A nanobody against acylphosphatase, side chain by side chain

A histidine sits on a helix of acylphosphatase from Acinetobacter lanii, with acidic and basic neighbours around it and a hydrophobic stretch running toward the adjacent strands. This is the site our 121-residue nanobody is modelled against. All the structures and changes in binding here come from computation, and none has been measured.

The target sequence: MPNRTMKLRIEGRVQGVGFRHWMLKQASKLSLKGYVKNIADGGVEAVISGEDHAIHEMLKKCLIGPLRAKVKNLNPVELRAHNVVFADFQILR

The starting nanobody: QVQLQESGGGLVQPGGSLRLSCAASGRIYRILGDSWFRQAPGKEREFVATAMEKLGLKFYADSVQGRFTVSRDNAKNTVYLQMNSLKPEDTAVYYCAISVLGYGGNSEEYWGQGTQVTVSS

Predicted structure:
């Protein structure tokens, strides 16, 4: 089963708006693994791993974000090295 | 209010090629993704391909990876699906779907009516 892994840098008003909890719920519905965390510059970093269709759906959702968010930019990078396996989707510090 | 019309379907032999087009009746703004789905008789609709042009990403179902290519021509407001090395199992009605960011902050989808692709000797 081919999984694809994407690392996302999400910029805008994305901290303090429930983004990480919202993304956890979306990932659960889409059966995506990985993590989401706040980063020091005010953005959000995430990794999502799963089937292409699920990754596509999550990317659409992240361009919008939860109701209180204002997503200015989303910078995806595909991770091709097979050196990280996720058992679930987690909020990280 | 935008309507999508697919074209380019037809009957083709195994190993052949077809190019599907999806033309919009008006300009579409705030596009989140341009997708193709297909549905064979007696089966559920399945994902085929998506282009997220703003992000520079394309996604494909495993069954079509390496054989199909999705693209968009913004000047013509048209989405394409180039289908090469066609197999009998690609036989289906193909649907175009375009997701946009709605004014209420939610995604909205436009769907075409479908075009038949039949791969048979």
């Amino acid at each position: 089963m081919p999984n694809r892994t994407m690392k996302l840098r999400i910029e805008g008003r994305v901290q303090g708006v429930g983004f990480r909890h919202w993304m956890l719920k979306q990932a659960s519905k889409l059966s995506l693994k990985g993590y989401v965390k706040n980063i020091a510059d005010g953005g959000v970093e995430a990794v999502i791993s799963g089937e292409d269709h699920a990754i596509h759906e999550m990317l659409k959702k992240c361009l919008i974000g939860p109701l209180r968010a204002k997503v200015k930019n989303l910078n995806p990078v595909e991770l091709r090295a097979h050196n990280v396996v996720f058992a679930d989707f987690q909020i990280l510090r | 209010q935008v309507q999508l019309q697919e074209s380019g379907g037809g009957l083709v032999q195994p190993g052949g090629s077809l190019r599907l087009s999806c033309a919009a009746s008006g300009r579409i703004y705030r596009i989140l993704g341009d997708s193709w789905f297909r549905q064979a008789p007696g089966k559920e609709r399945e994902f085929v391909a998506t282009a997220m042009e703003k992000l520079g990403l394309k996604f494909y179902a495993d069954s079509v990876q390496g054989r199909f290519t999705v693209s968009r021509d913004n000047a013509k407001n048209t989405v394409y699906l180039q289908m090469n090395s066609l197999k009998p199992e690609d036989t289906a009605v193909y649907y175009c779907a375009i997701s946009v960011l709605g004014y209420g902050g939610n995604s909205e989808e436009y769907w075409g009516q479908g075009t038949q692709v039949t791969v048979s000797s």

Residues are numbered sequentially along each chain, not by an antibody scheme. That histidine is the target's His56. Each candidate makes substitutions in the current lead, initially the starting nanobody, and is compared with it.

The first candidate has valine in place of Thr50, glutamate in place of Gly105 and lysine in place of Glu109. Computed binding goes down. No reliable pose emerges, so we can only reason from the old contacts. Valine cannot make Thr50's hydrogen bond to the target's His56, and lysine would put a positive charge where Glu109 pairs with the target's Lys60.

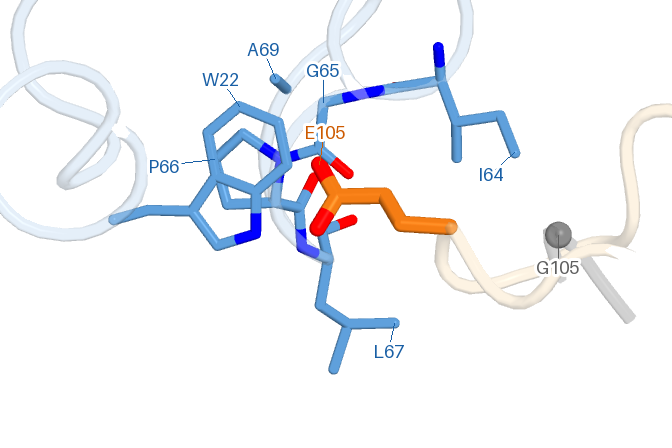
Glutamate in place of Gly105, laid onto the earlier pose near the target's Ile64, Gly65 and Pro66, with the old side chain gray, the new one orange and target residues blue. Only one of the repeated predictions is pictured each time, with dashes for its possible hydrogen bonds; some don't hold up in repeat predictions, and the text doesn't count them.

Aspartate in place of Thr50, leucine in place of Ser99 and asparagine in place of Glu109 give a predicted loss. The pose is again uncertain. Neutral asparagine gives up the salt bridge to the target's Lys60, and aspartate may fit poorly where CDR2's threonine rests against the histidine.

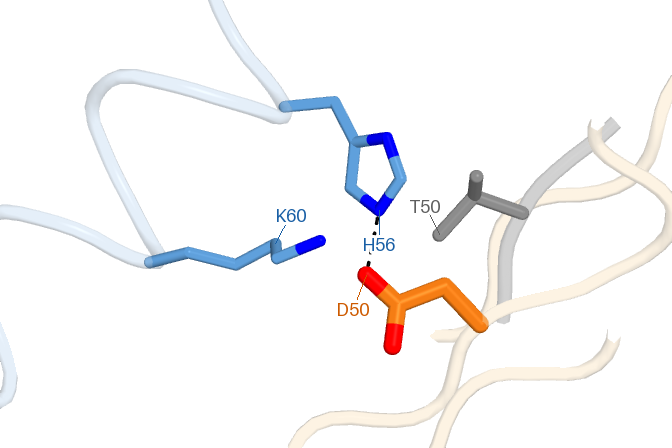
Aspartate in place of Thr50, with the target's His56 and Lys60.

With threonine in place of Lys58 and aspartate in place of both Phe59 and Gly105, computed binding falls. The model cannot place this binder with confidence. Phe59 normally lies against the target's Arg4, Asp52, Ile55, His56 and Leu59, and a small acid would probably cover that surface badly while bringing like charge near the target's Asp52.

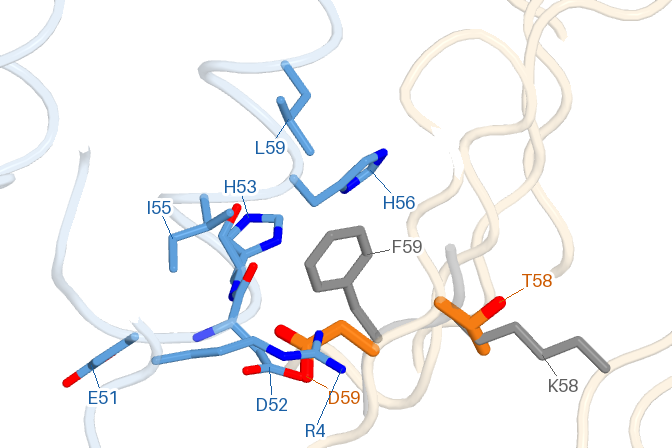
Aspartate in place of Phe59 and threonine in place of Lys58, laid onto the earlier pose by the target's Arg4, Asp52 and Ile55.

Next come glutamine in place of Met52, histidine in place of Phe59 and alanine in place of Asn106, for a predicted loss. Met52 and Phe59 both touch the target's His56 and Leu59 in the lead. More polar replacements may weaken this packing, though there is no dependable pose to check.

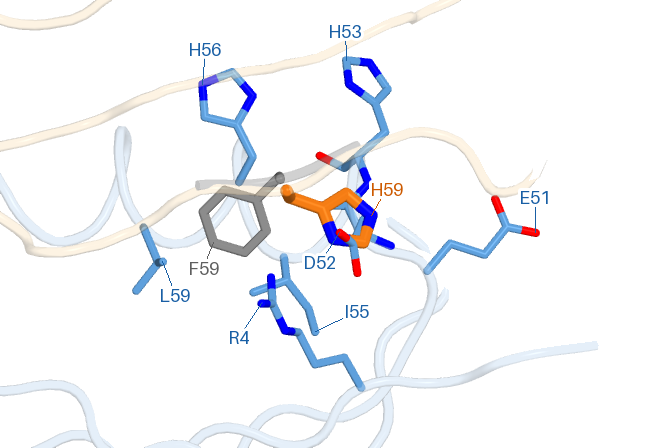
Histidine in place of Phe59, laid onto the earlier pose near the target's Ile55, His56 and Leu59.

Asparagine in place of Ser35, glutamate in place of Leu55 and arginine in place of Lys58 lower computed binding. The pose is unresolved, but Leu55 normally nestles among the target's Leu59, Leu63, Leu74 and Pro76. Burying a charge among such nonpolar groups is usually costly.

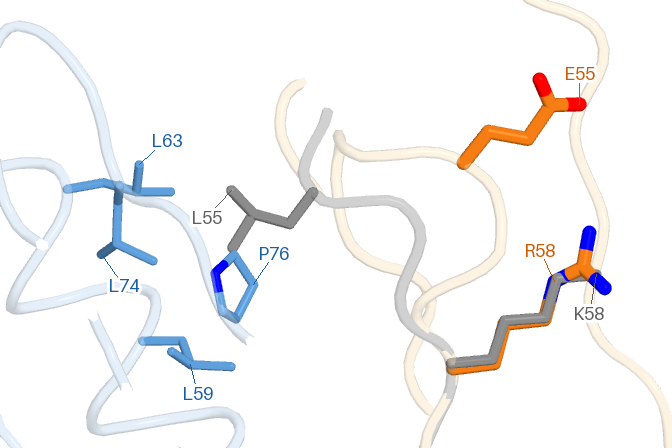
Glutamate in place of Leu55 and arginine in place of Lys58, laid onto the earlier pose by the target's Leu59, Leu63, Leu74 and Pro76.

Serine in place of Thr50, with aspartate in place of both Leu57 and Ser99, brings a predicted loss. Leu57 covers the target's Met6 and Pro76, neither of which offers an acid a partner. Serine also lacks threonine's methyl group. Without a trustworthy pose, both explanations remain guesses.

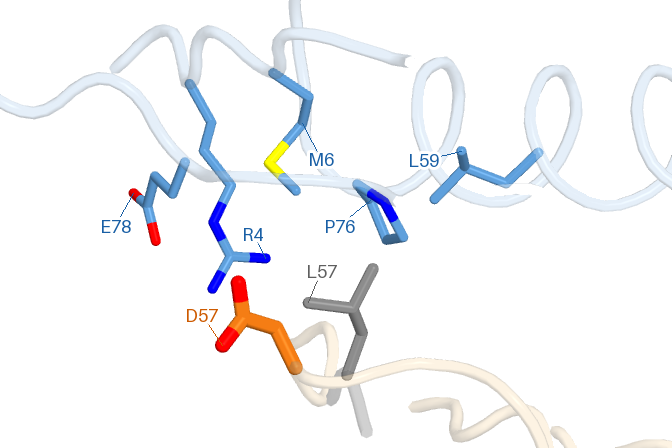
Aspartate in place of Leu57, laid onto the earlier pose beside the target's Met6 and Pro76.

For glutamate in place of Lys58, tyrosine in place of Leu101 and tryptophan in place of Glu109, computed binding goes down. No clear pose forms. Tryptophan forfeits the charge pairing with the target's Lys60, and tyrosine may be too bulky where Leu101 meets the target's Ile64.

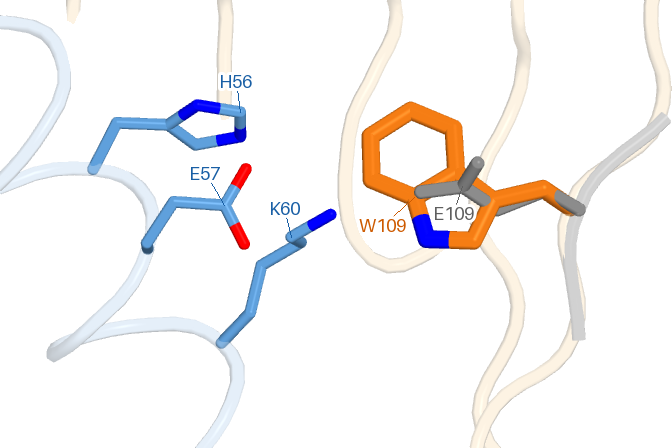
Tryptophan in place of Glu109, laid onto the earlier pose by the target's His56, Glu57 and Lys60.

A candidate with tyrosine in place of Ser35, aspartate in place of Thr50 and threonine in place of Leu101 shows a predicted loss. Its placement is uncertain too. A large ring and a new charge could both disturb the fit around the target's His56, while threonine offers the target's Ile64 less nonpolar surface.

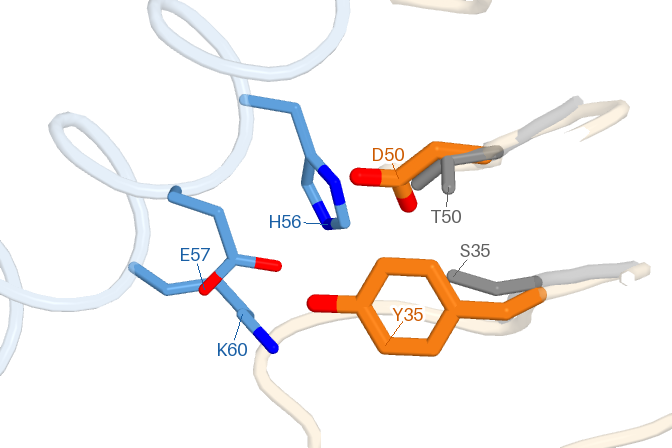
Tyrosine in place of Ser35 and aspartate in place of Thr50, laid onto the earlier pose near the target's His56.

Isoleucine in place of Leu55, alanine in place of Val100 and proline in place of Gly105 send computed binding down. With no convincing pose, the old contacts explain little: isoleucine stays hydrophobic, Val100 has no steady partner, and Gly105 only grazes the target's Ile64. Proline may restrict the shape of CDR3.

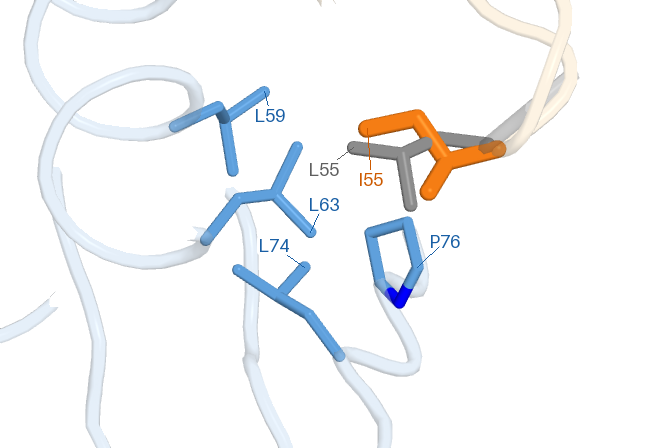
Isoleucine in place of Leu55, with the target's Leu59, Leu63, Leu74 and Pro76.

Isoleucine in place of Leu55, phenylalanine in place of Leu57 and threonine in place of Asn106 give a large predicted gain. Ile55 keeps the target's Leu63, Leu74 and Pro76 but lets go of Leu59. Phe57 reaches that leucine while still covering the target's Met6 and Pro76, so the pair may fill the hydrophobic patch better. Thr106 remains peripheral.

Nearby, the binder's Ser35 gains a hydrogen bond to the target's His56 and its Phe37 settles against the same ring, though Met52 loses touch with it. No single substitution can take the credit, and all three carry forward in the new lead.

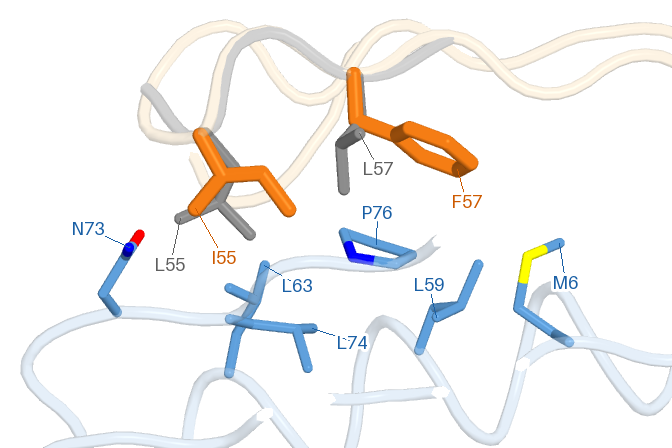
Isoleucine in place of Leu55 and phenylalanine in place of Leu57, with the old binder laid onto the new pose by the target's Met6, Leu59, Leu63 and Pro76.

With isoleucine in place of Leu101, phenylalanine in place of Gly105 and arginine in place of Ser107, computed binding drops sharply. Ile101 still meets the target's Ile64, but Phe105 finds no lasting partner. Arg107 forms a salt bridge with the target's Glu57, yet sits close to its Lys60 and Lys61, where repulsion may outweigh the benefit. The binder's Phe37 also leaves the histidine.

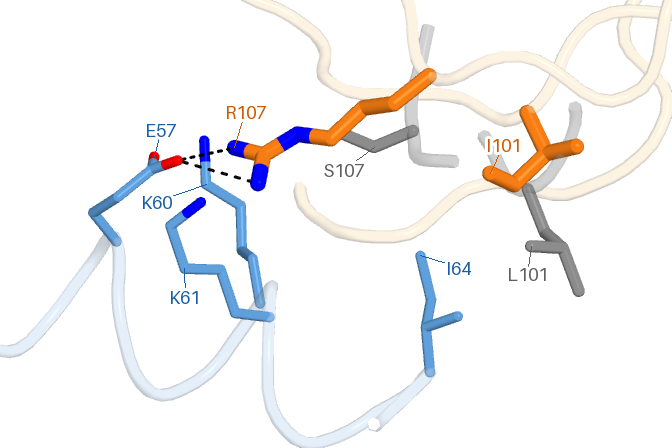
Arginine in place of Ser107 and isoleucine in place of Leu101, with the target's Glu57, Lys60, Lys61 and Ile64.

Tyrosine in place of Phe57, arginine in place of Val100 and proline in place of Tyr103 produce a large predicted loss. Tyr57 keeps the target's Met6 and Pro76 but loses Leu59, perhaps because its hydroxyl suits the patch poorly. The binder's Ser35 and Phe37 lose their contacts with the target's His56. Neither CDR3 position touches the target steadily before or after, though these changes could reshape the loop.

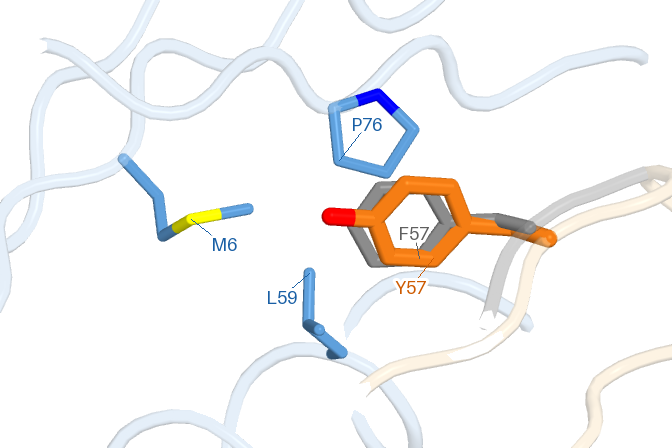
Tyrosine in place of Phe57, with the target's Met6, Leu59 and Pro76.

Methionine in place of Leu101, asparagine in place of Gly105 and aspartate in place of Glu109 raise computed binding. Where glycine only brushed the target's Ile64, Asn105 packs against Ile64 and Leu67 and hydrogen-bonds to the target's backbone at Gly65 and Pro66. A small amide is well suited to such exposed loop backbone.

Met101 preserves the contact with the target's Ile64. The shorter Asp109 keeps the salt bridge to the target's Lys60 without the old glutamate's closeness to the target's Glu57. Any of these may contribute, and together they pass into the current lead.

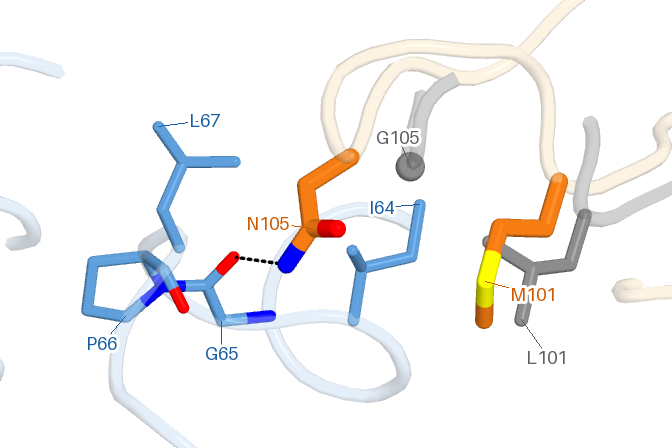
Asparagine in place of Gly105 and methionine in place of Leu101, with the target's Ile64, Gly65, Pro66 and Leu67.

Methionine in place of Leu32, plus alanine in place of both Ser35 and Ser107, yields a predicted loss. Met32 adds the target's Lys60 to the existing contacts with Leu63 and Ile64, and position 107 stays marginal. Ala35, however, cannot hydrogen-bond to the target's His56, which plausibly costs more than the extra packing returns.

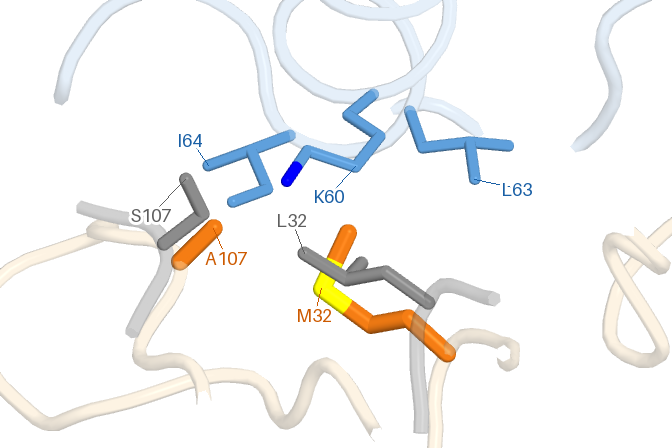
Methionine in place of Leu32 and alanine in place of Ser107, with the target's Lys60, Leu63 and Ile64.

Computed binding falls steeply with tyrosine in place of Leu32, methionine in place of Phe57 and leucine in place of Phe59. Met57 loses the target's Met6, and Leu59 of the binder loses the target's Met6 and Asp52 while picking up His56. The binder's Thr50 no longer hydrogen-bonds to that histidine. Tyr32 reaches the target's Lys60 and Asn105 finds more backbone partners, but apparently neither makes up for the missing phenyl rings.

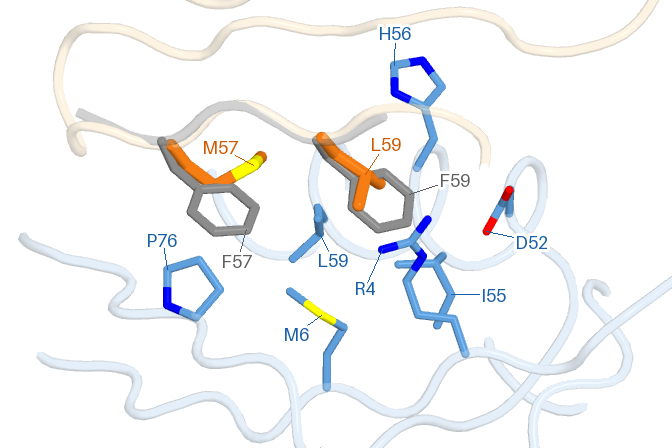
Leucine in place of Phe59 and methionine in place of Phe57, with the target's Arg4, Met6, Asp52 and Leu59.

Threonine in place of both Leu32 and Ser35, with leucine in place of Ile55, gives a large predicted loss. The smaller Thr32 loses the target's Ile64, and Leu55 trades the target's Pro76 for Asn73. Thr35 touches the target's His56 without hydrogen-bonding, and Thr50's bond to it disappears too, suggesting little spare room around that ring.

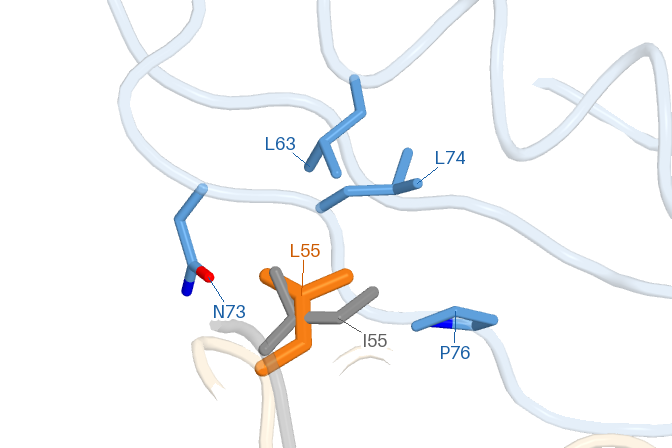
Leucine in place of Ile55, with the target's Leu63, Asn73, Leu74 and Pro76.

The best design overall is therefore the lead carrying Ile55, Phe57, Met101, Asn105, Thr106 and Asp109. It has a confidently modelled interface and a large predicted gain over the start.

Its sequence: QVQLQESGGGLVQPGGSLRLSCAASGRIYRILGDSWFRQAPGKEREFVATAMEKIGFKFYADSVQGRFTVSRDNAKNTVYLQMNSLKPEDTAVYYCAISVMGYGNTSEDYWGQGTQVTVSS

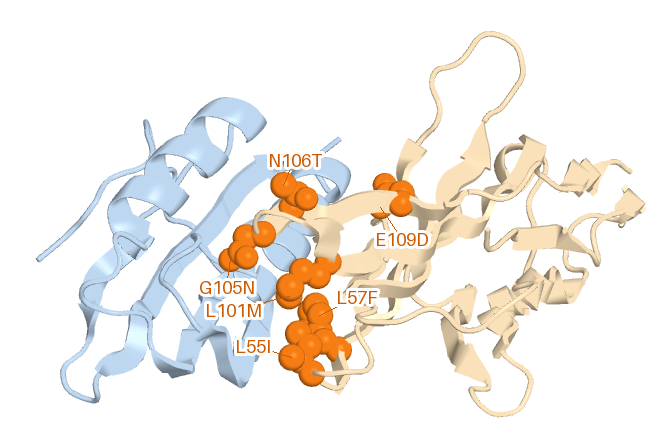
The whole final complex, with the target pale blue, the binder pale orange and the side chains that differ from the start as orange spheres.

Because substitutions always come in groups, the lessons for single positions are inferences. Around the target's His56, the predictions favor small hydroxyl side chains, the binder's Ser35 and Thr50, flanked by its aromatic Phe37 and Phe47. For the nonpolar surface running from the target's Met6 and Ile55 to Leu59, Leu63, Leu74 and Pro76, they favor a hydrophobic CDR2 with Met52, Ile55, Phe57 and Phe59.

At the target's Ile64, they favor the binder's Leu32 and Met101, with Asn105 bonding to the backbone of the following loop. The target's Lys60 is best served by a short acid, Asp109, supported by a hydrogen bond from Ser99. The predictions argue against charged or more polar groups on the hydrophobic patch, positive charge near the target's Lys60 and Lys61, and changes that cost His56 its hydrogen bonds, even when they add contacts elsewhere.